# A nanobody at the surface of AvrRpt2

## The starting interface

The starting design is a 123-residue nanobody (VHH) that sits against its target with both its CDR loops and part of its framework. The target is AvrRpt2, a cysteine protease avirulence protein from Pseudomonas syringae pv. tomato.

Target sequence: GWFKKKSSKHETGGSSANADSSSVASDSTEKPLFRLTHVPYVSQGNERMGCWYACARMVGHSVEAGPRLGLPELYEGREGPAGLQDFSDVERFIHNEGLTRVDLPDNERFTHEELGALLYKHGPIIFGWKTPNDSWHMSVLTGVDKETSSITFHDPRQGPDLAMPLDYFNQRLAWQVPHAMLYR

Starting design: QVQLQESGGGLVQPGGSLRLSCAASGFTFSDYFMNWVRQAPGEGREWVSSISPSGSGTYYADSVKGRFTIARDNVKNTLYLLMDSLKSDDTAVYYCARGDKRGVLISRGSGSWGQGTQVTVSS

Predicted starting complex, target first:
């Protein structure tokens, strides 16, 4: 599927961290939690395409209210709501929802500072990851908590305001695809 | 109402072993992910390991993988951490923490943590 492993490394370019953006952040260590507070929760319900469309709606609602593009018919829909089944469907989805890829670090690890900077600059971030059941899934990153070394996220299946350890996030993120993290 | 009580810490030489236990009460233990978290003096909390409600899924921080083993006994409502090949960097207070019922790792709320047990690795 969409998250199949690639046998070779991708060439997306350099680091995601803006070192200059944290030059004044000498006191950012005083904030135990940086969290976006205006990301509405959207549940995927029982829909087959639920996590993708719910995540797009969650990041879209941070900018505008109302219906969004991302209609299943645009991708393939002869048997009902179509899944995102190949990279061409993914590219159409990214384009139609106005999404941009985060440049993934070569060492396949984000720091709290890097994720905080991305959230500050771009707002909520869709991320693909391998759940504890070894299934690929999408959720929306909403914050980082330096005190507990965790990230916070909305999961369209499990609910809002969840957390996971940063080390676990780094172990489970879909590093094998260039669209592992998307923002609007 | 949630009660978590850690035990089994102590002073141990590098290369040694310890087994930590956490007795849980006040909730349905088998419904939750359970976690070990540690904190060294002057540092933030570091996630160590997690175990799924059934015990079938185990997860470890990179710093302890291959040396530590998490386990649970859902009959005795007890969480364990078997620590082998201990290093000075493992010196910390170790906390047992309840996860979220929704099946993801959550370490929130004052009632979801134990009081901790000290592990000191020193020659």
């Amino acid at each position: 599927g969409w998250f199949k492993k690639k046998s070779s490394k991708h060439e997306t370019g350099g680091s995601s961290a803006n070192a200059d953006s944290s030059s004044v952040a000498s006191d950012s260590t005083e904030k135990p939690l940086f969290r976006l507070t205006h990301v509405p929760y959207v549940s995927q319900g029982n829909e087959r395409m639920g996590c993708w469309y719910a995540c797009a709606r969650m990041v879209g609602h941070s900018v505008e209210a109302g219906p969004r593009l991302g209609l299943p018919e645009l991708y393939e829909g002869r048997e009902g709501p179509a899944g995102l089944q190949d990279f061409s469907d993914v590219e159409r989805f990214i384009h139609n929802e106005g999404l941009t890829r985060v440049d993934l670090p070569d060492n396949e690890r984000f720091t709290h500072e890097e994720l905080g900077a991305l959230l500050y600059k771009h707002g909520p971030i869709i991320f693909g990851w391998k759940t504890p059941n070894d299934s690929w899934h999408m959720s929306v990153l909403t914050g980082v908590d330096k005190e507990t070394s965790s990230i916070t996220f909305h999961d369209p299946r499990q609910g809002p305001d969840l957390a996971m350890p940063l080390d676990y996030f780094n172990q489970r993120l879909a590093w094998q695809v260039p669209h592992a993290m998307l923002y609007r | 109402q949630v009660q978590l009580q850690e035990s089994g810490g102590g002073l141990v030489q590098p290369g040694g072993s310890l087994r930590l236990s956490c007795a849980a009460s006040g909730f349905t233990f088998s419904d939750y992910f359970m976690n070990w978290v540690r904190q060294a003096p002057g540092e933030g909390r570091e996630w160590v390991s997690s175990i799924s409600p059934s015990g079938s899924g185990t997860y470890y921080a990179d710093s302890v993988k291959g040396r530590f083993t998490i386990a649970r006994d859902n009959v005795k409502n007890t969480l364990y951490l078997l620590m082998d090949s201990l290093k000075s960097d493992d010196t910390a207070v170790y906390y047992c923490a309840r996860g979220d019922k929704r099946g993801v790792l959550i370490s929130r709320g004052s009632g979801s943590w134990g009081q901790g047990t000290q592990v000191t690795v020193s020659s």

All structures and binding changes here come from a model's assessment of each interface, not from measurement. Residues are numbered sequentially along each chain, without an antibody numbering scheme.

The binder's F33 in CDR1 and Y59 in CDR2 meet at target loop residue P132. In the binder's framework, W47 lies against target P165, D167 and Y168, and the backbone of R45 hydrogen-bonds to target E147 and S149. Binder Y60 and D62 both hydrogen-bond to target Q171, and D62 forms a salt bridge with target R109 while sitting near the like charge of target D167. CDR3 runs along target L162, A163 and P165, with binder R102 against target Q158 and binder R108 paired with target D145.

Each variant is made from the best design so far, called the incumbent, and compared with it.

## The aromatic residues around target P132

Does F33M make a better binder, a worse one or an equivalent one?

Prediction: A far worse one. The CDR1 phenylalanine rests on target P132, whereas the methionine variant cannot be placed on the target with confidence. Aromatic rings stack well on proline, so a flexible chain may be a poor substitute.

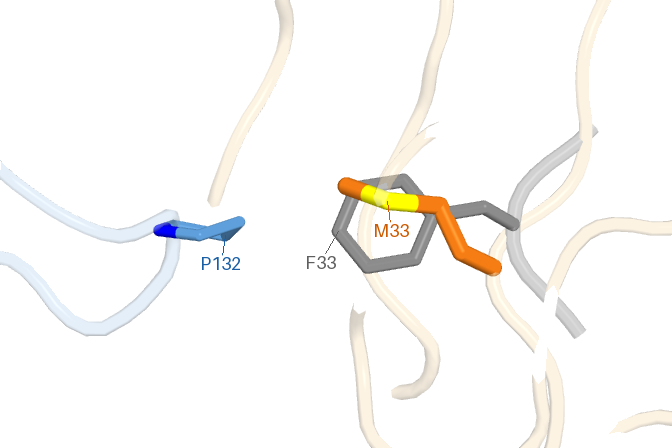
The F33M edit beside target P132, with the old side chain in gray, the new one in orange and the target in blue. These views use one predicted model apiece and draw its polar contacts as dashes; the text counts only contacts that most of the models share.

How does the Y59I variant bind compared with the incumbent?

Prediction: Far more weakly. Binder Y59 touches target P132 and Y168 and hydrogen-bonds to the P132 backbone. No reliable arrangement emerges for the variant, but isoleucine has neither a ring nor a hydroxyl, and losing them is a plausible cause.

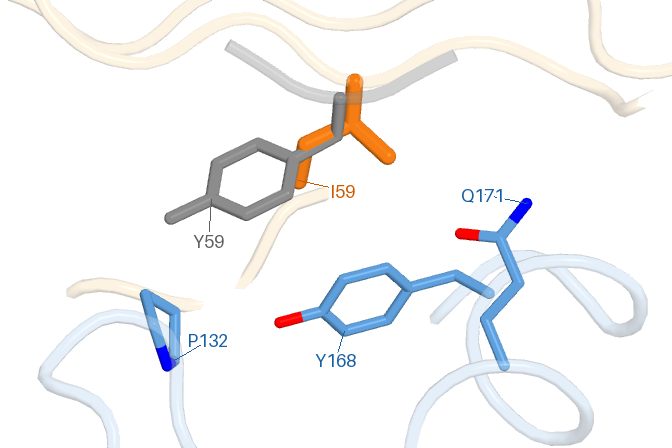
The Y59I edit with target P132, Y168 and Q171.

Should we worry that F33Y/V104W might wreck binding?

Prediction: Yes, binding is expected to worsen greatly. In the incumbent, F33 contacts target P132 and the CDR3 residue V104 contacts target L162. The variant adds a hydroxyl to one and considerable bulk to the other, and its placement is uncertain. This result cannot separate the two edits.

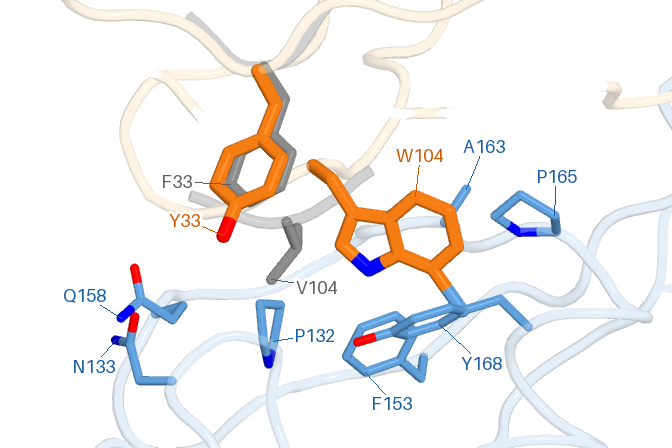
The F33Y/V104W edits amid target residues including P132, F153, P165 and Y168.

With F33W, does binding to the target drop?

Prediction: Yes, it drops. Tryptophan still lies on target P132, and binder R102 gains a backbone hydrogen bond to target Q158, so the contacts do not explain the loss. The larger ring may simply fit less well. The starting design remains the incumbent.

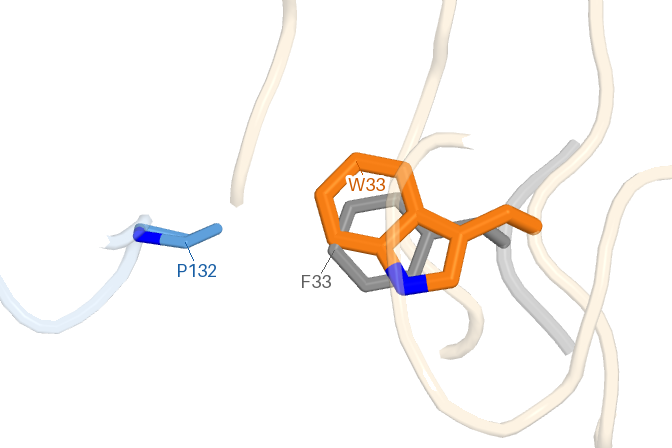
The F33W edit next to target P132.

## CDR3 and its neighbors, from target Q158 to Y168

Does R108K compromise binding relative to the incumbent?

Prediction: No, it roughly matches it. Arginine's salt bridge to target D145 gives way to a lysine that hydrogen-bonds to the backbone of target D161 and leans on target L162. Binder R102 loses contact with L162, while the framework picks up target W2 and K4. The salt bridge appears replaceable, but the edit is not carried forward.

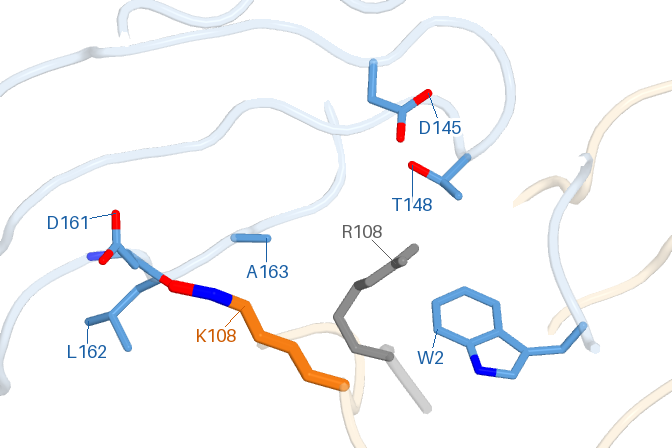
The R108K edit with target residues including D145, D161 and L162.

Does the V104M variant enhance binding?

Prediction: No, it probably reduces it. Where valine touches target L162, methionine meets target P132, P165 and Y168. Binder I106 gains a backbone hydrogen bond with target A163 and binder R108 reaches target D161, but binder D62 loses its salt bridge to target R109. These mixed changes offer no clear explanation, and valine stays.

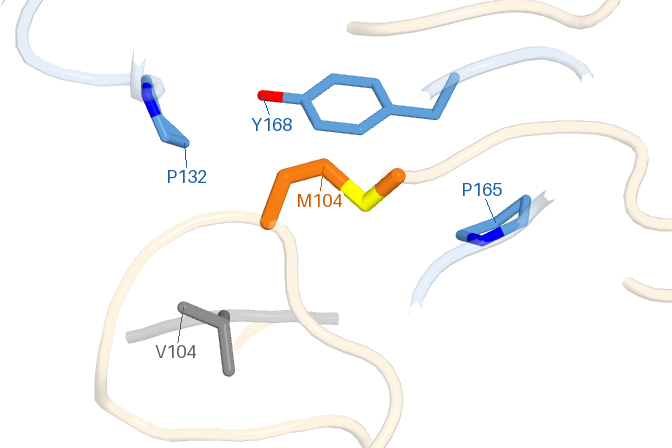
The V104M edit near target P132, P165 and Y168, with the old binder laid onto the new pose.

Is the R102T variant a better binder, a worse one or an equivalent one?

Prediction: A far better one. Arginine lies along target Q158 and L162 and hydrogen-bonds to the backbone of target P160. Threonine simply hydrogen-bonds to Q158, whose amide suits a small polar partner.

The neighboring residues also sit differently in this design. Binder V104 faces target P165 and Y168, binder L105 rests on target F153 and L162, and binder I106 pairs backbone to backbone with target A163. Removing the long, charged side chain may let CDR3 settle more comfortably along the target strand. The R102T variant becomes the incumbent.

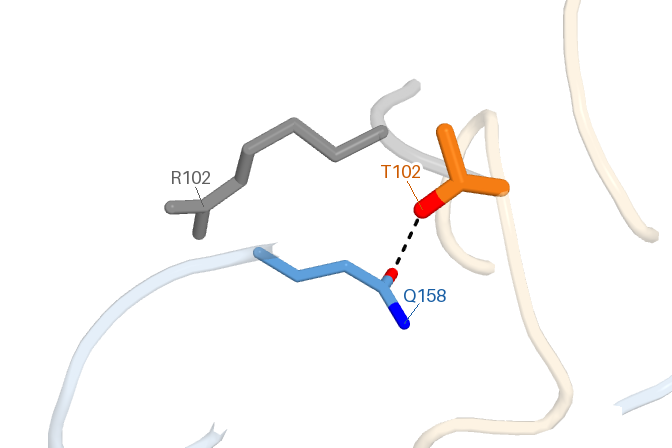
The R102T edit beside target Q158, with the old binder superimposed on the new pose.

How does V104W bind compared with this incumbent?

Prediction: Far more weakly. Valine's contacts with target P165 and Y168 are replaced by a tryptophan spread across target W129, P132, F153, M164 and Y168. Binder L105 gains a backbone bond with target A163 but leaves F153 and L162, and binder T102 loses its hydrogen bond to target Q158. The large ring seems to win its contacts by displacing its neighbors.

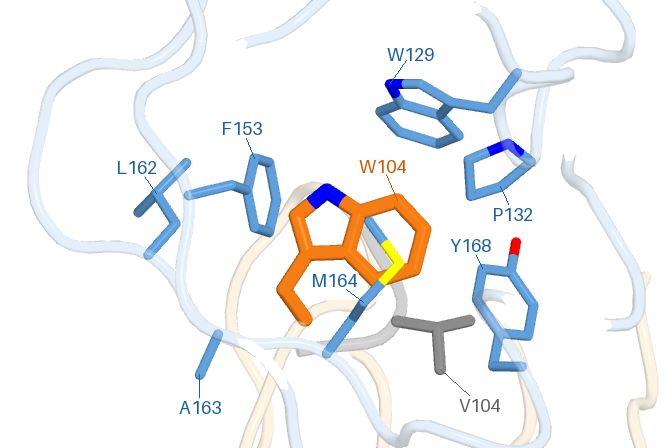
The V104W edit among target residues including W129, P132, F153, M164 and Y168.

Is there reason to fear that Y59E might ruin binding?

Prediction: Yes, binding is expected to fall sharply. In the incumbent, this CDR2 tyrosine lies against target P132 and Y168, while the glutamate variant yields no trustworthy complex. A carboxylate is poorly suited to those ring surfaces. Since nonpolar isoleucine also fares badly, the site seems to need more than hydrophobicity, perhaps the aromatic shape.

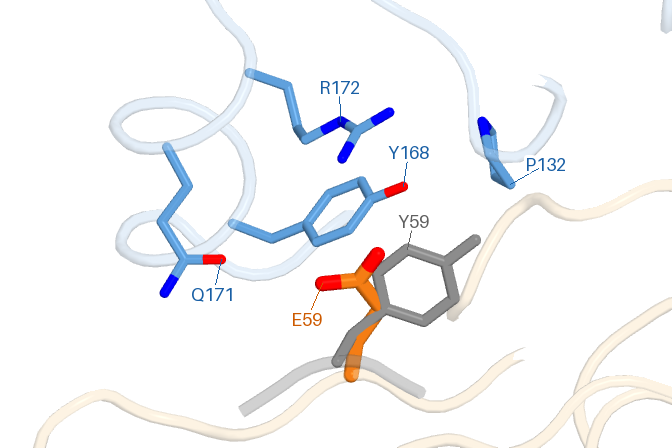
The Y59E edit with target P132, Y168, Q171 and R172.

Does binding drop in the T102R/V104I variant?

Prediction: Yes, it drops. Isoleucine keeps valine's partners, target P165 and Y168. Arginine trades threonine's hydrogen bond with target Q158 for packing and a bond to that residue's backbone, and binder R108 regains its salt bridge to target D145. The earlier R102T result makes arginine the likelier cause, although isoleucine is not tested alone. Neither edit is kept.

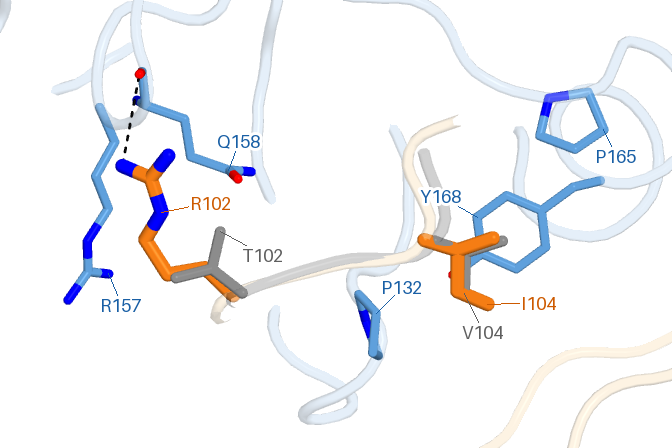
The T102R/V104I edits with target residues including Q158, P165 and Y168.

## CDR3 beside target W129 and the A163 strand

Does G103L/I106V compromise binding relative to the incumbent?

Prediction: No, it is an improvement. Binder G103 only grazes target P132 and Q158, whereas leucine supplies a side chain that lies against target W129 and Q158. At binder position 106, valine keeps the backbone bond with target A163 and the contacts with target M164 and P165, and also nestles against A163. Binder T102 now touches Q158 without a hydrogen bond.

Covering the nonpolar face of W129 is an appealing explanation, but neither edit is isolated here. Both enter the incumbent alongside R102T.

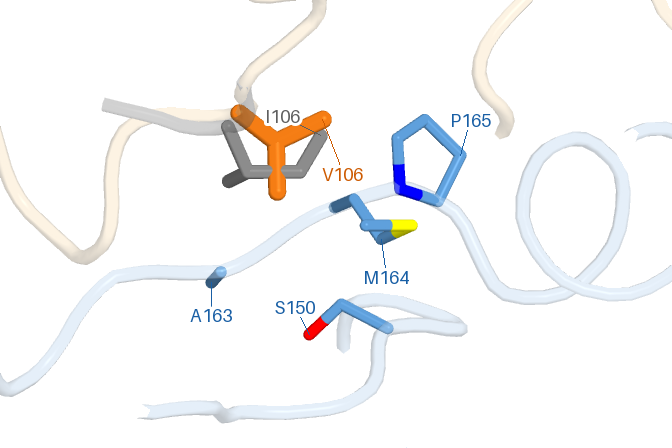
The I106V edit with target S150, A163, M164 and P165.

Does the L103T variant enhance binding?

Prediction: No, binding is essentially unaltered. Threonine keeps leucine's contact with target W129, exchanges target Q158 for P132 and hydrogen-bonds to target Y168. Binder T102 and R108 gain hydrogen bonds to target Q158 and D161, respectively. Polar contacts may offset the smaller nonpolar surface. Leucine stays in the incumbent.

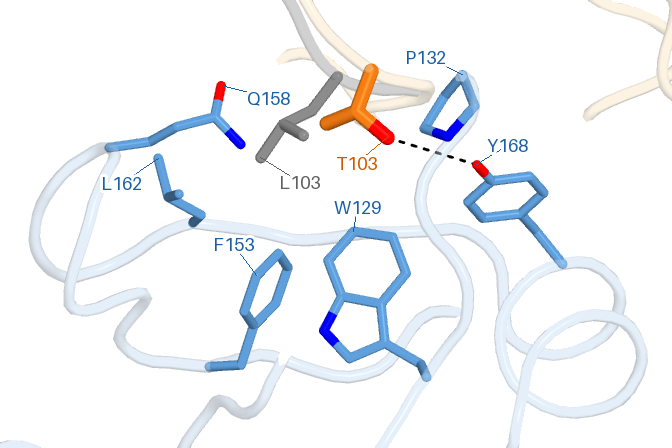
The L103T edit with target residues including W129, P132, Q158 and Y168.

Does G57S/V106L give a better binder, a worse one or an equivalent one?

Prediction: A roughly equivalent one. In CDR2, G57 has no steady target contact, and serine only brushes target P132. Leucine at binder position 106 loses valine's packing against target A163, but retains the backbone bond to it and the contacts with target M164 and P165. A bond made through the main chain may explain this tolerance for different side chains. The incumbent is unchanged.

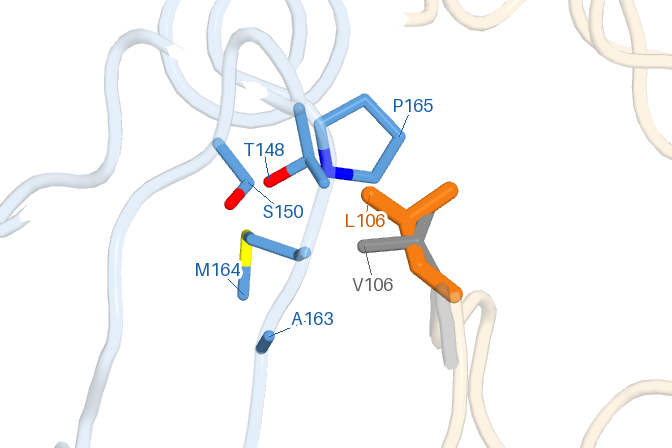
The V106L edit with target residues including A163, M164 and P165.

How does the L103Y variant bind compared with the incumbent?

Prediction: Slightly more tightly. Tyrosine keeps leucine's contacts with target W129 and Q158, extends to target T131 and D155, and hydrogen-bonds to D155. Binder R108 also gains a bond to the backbone of target D161. A ring tipped with a hydroxyl seems to suit a site that has an aromatic wall and an acidic edge. L103Y joins the incumbent.

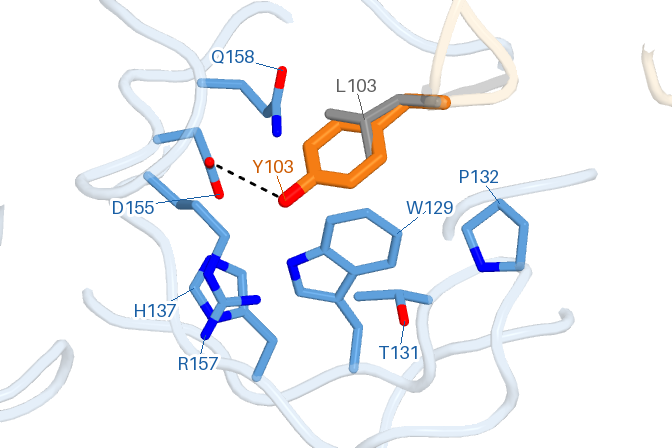
The L103Y edit with target residues including W129, T131, D155 and Q158.

Should we worry that Y103H might harm binding?

Prediction: Yes, though it is expected to worsen only slightly. Histidine still meets target W129, T131 and Q158 and hydrogen-bonds to Q158, but it no longer reaches target D155. The shorter reach may account for the loss. Other contacts shift too, including loss of the salt bridge between binder D62 and target R109. Tyrosine stays.

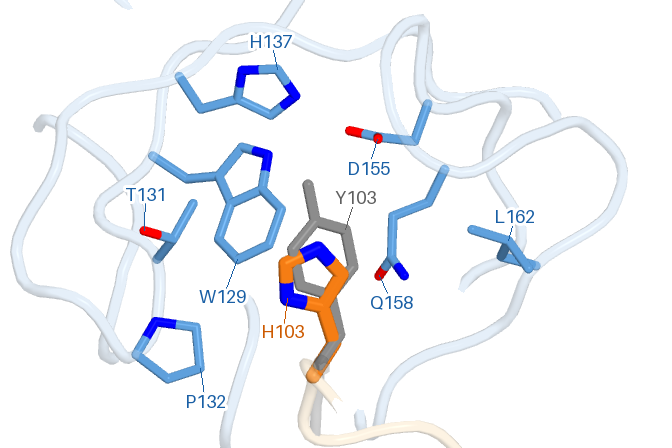
The Y103H edit with target residues including W129, T131, D155 and Q158.

With L105V, does binding to the target drop?

Prediction: No, it holds about steady. Leucine rests on target F153 and L162, while the shorter valine touches target A163. Among several nearby adjustments, binder Y103 leaves target T131 and picks up F153, which may compensate. The incumbent keeps leucine.

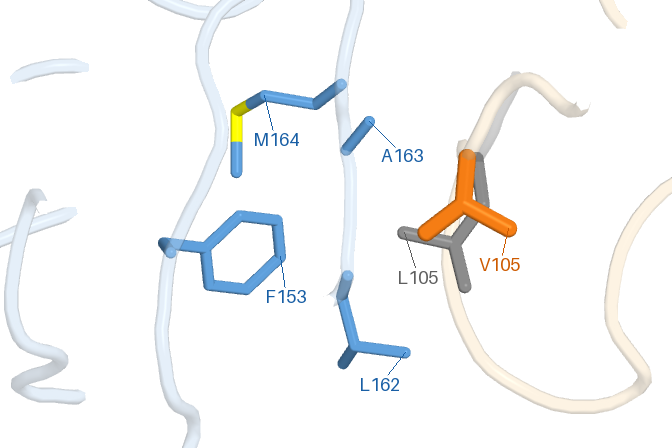
The L105V edit with target F153, L162, A163 and M164.

## The whole interface

The best design carries R102T/G103Y/I106V relative to the start, with all three edits in CDR3. It is predicted to bind far better than the starting design, and its interface is modelled with confidence.

Final design: QVQLQESGGGLVQPGGSLRLSCAASGFTFSDYFMNWVRQAPGEGREWVSSISPSGSGTYYADSVKGRFTIARDNVKNTLYLLMDSLKSDDTAVYYCARGDKTYVLVSRGSGSWGQGTQVTVSS

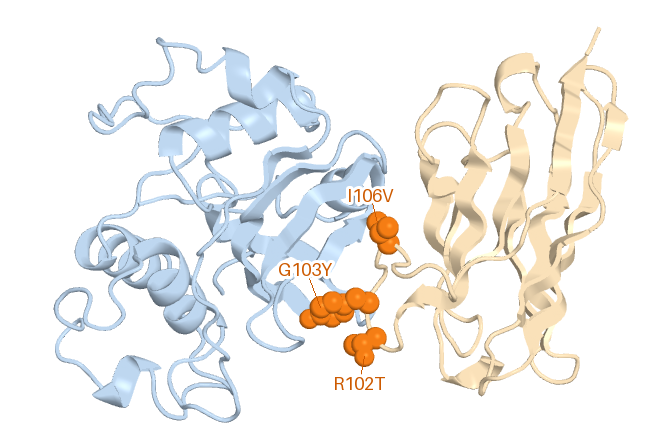
The whole final complex, with the target in pale blue, the binder in pale orange and the side chains that differ from the start as orange spheres.

Around target P132 and Y168, the predictions favor keeping binder F33 and Y59, since every variant that replaces either fares worse. Binder R45, W47, Y60 and D62 supply the framework contacts, although no edit tests their importance.

In CDR3, the predictions favor a small polar threonine at 102 beside target Q158. At 103 they favor a side chain that reaches target W129, with a slight preference for tyrosine, which also bonds to target D155. Binder position 104 does best as a compact valine against target Y168. Positions 105 and 106 accept the aliphatic alternatives tried, with 106 holding its backbone bond to target A163, and 108 tolerates lysine for arginine in the starting design.

The predictions argue against arginine at binder position 102, against tryptophan and probably methionine at 104, and against removing the aromatic rings at 33 and 59.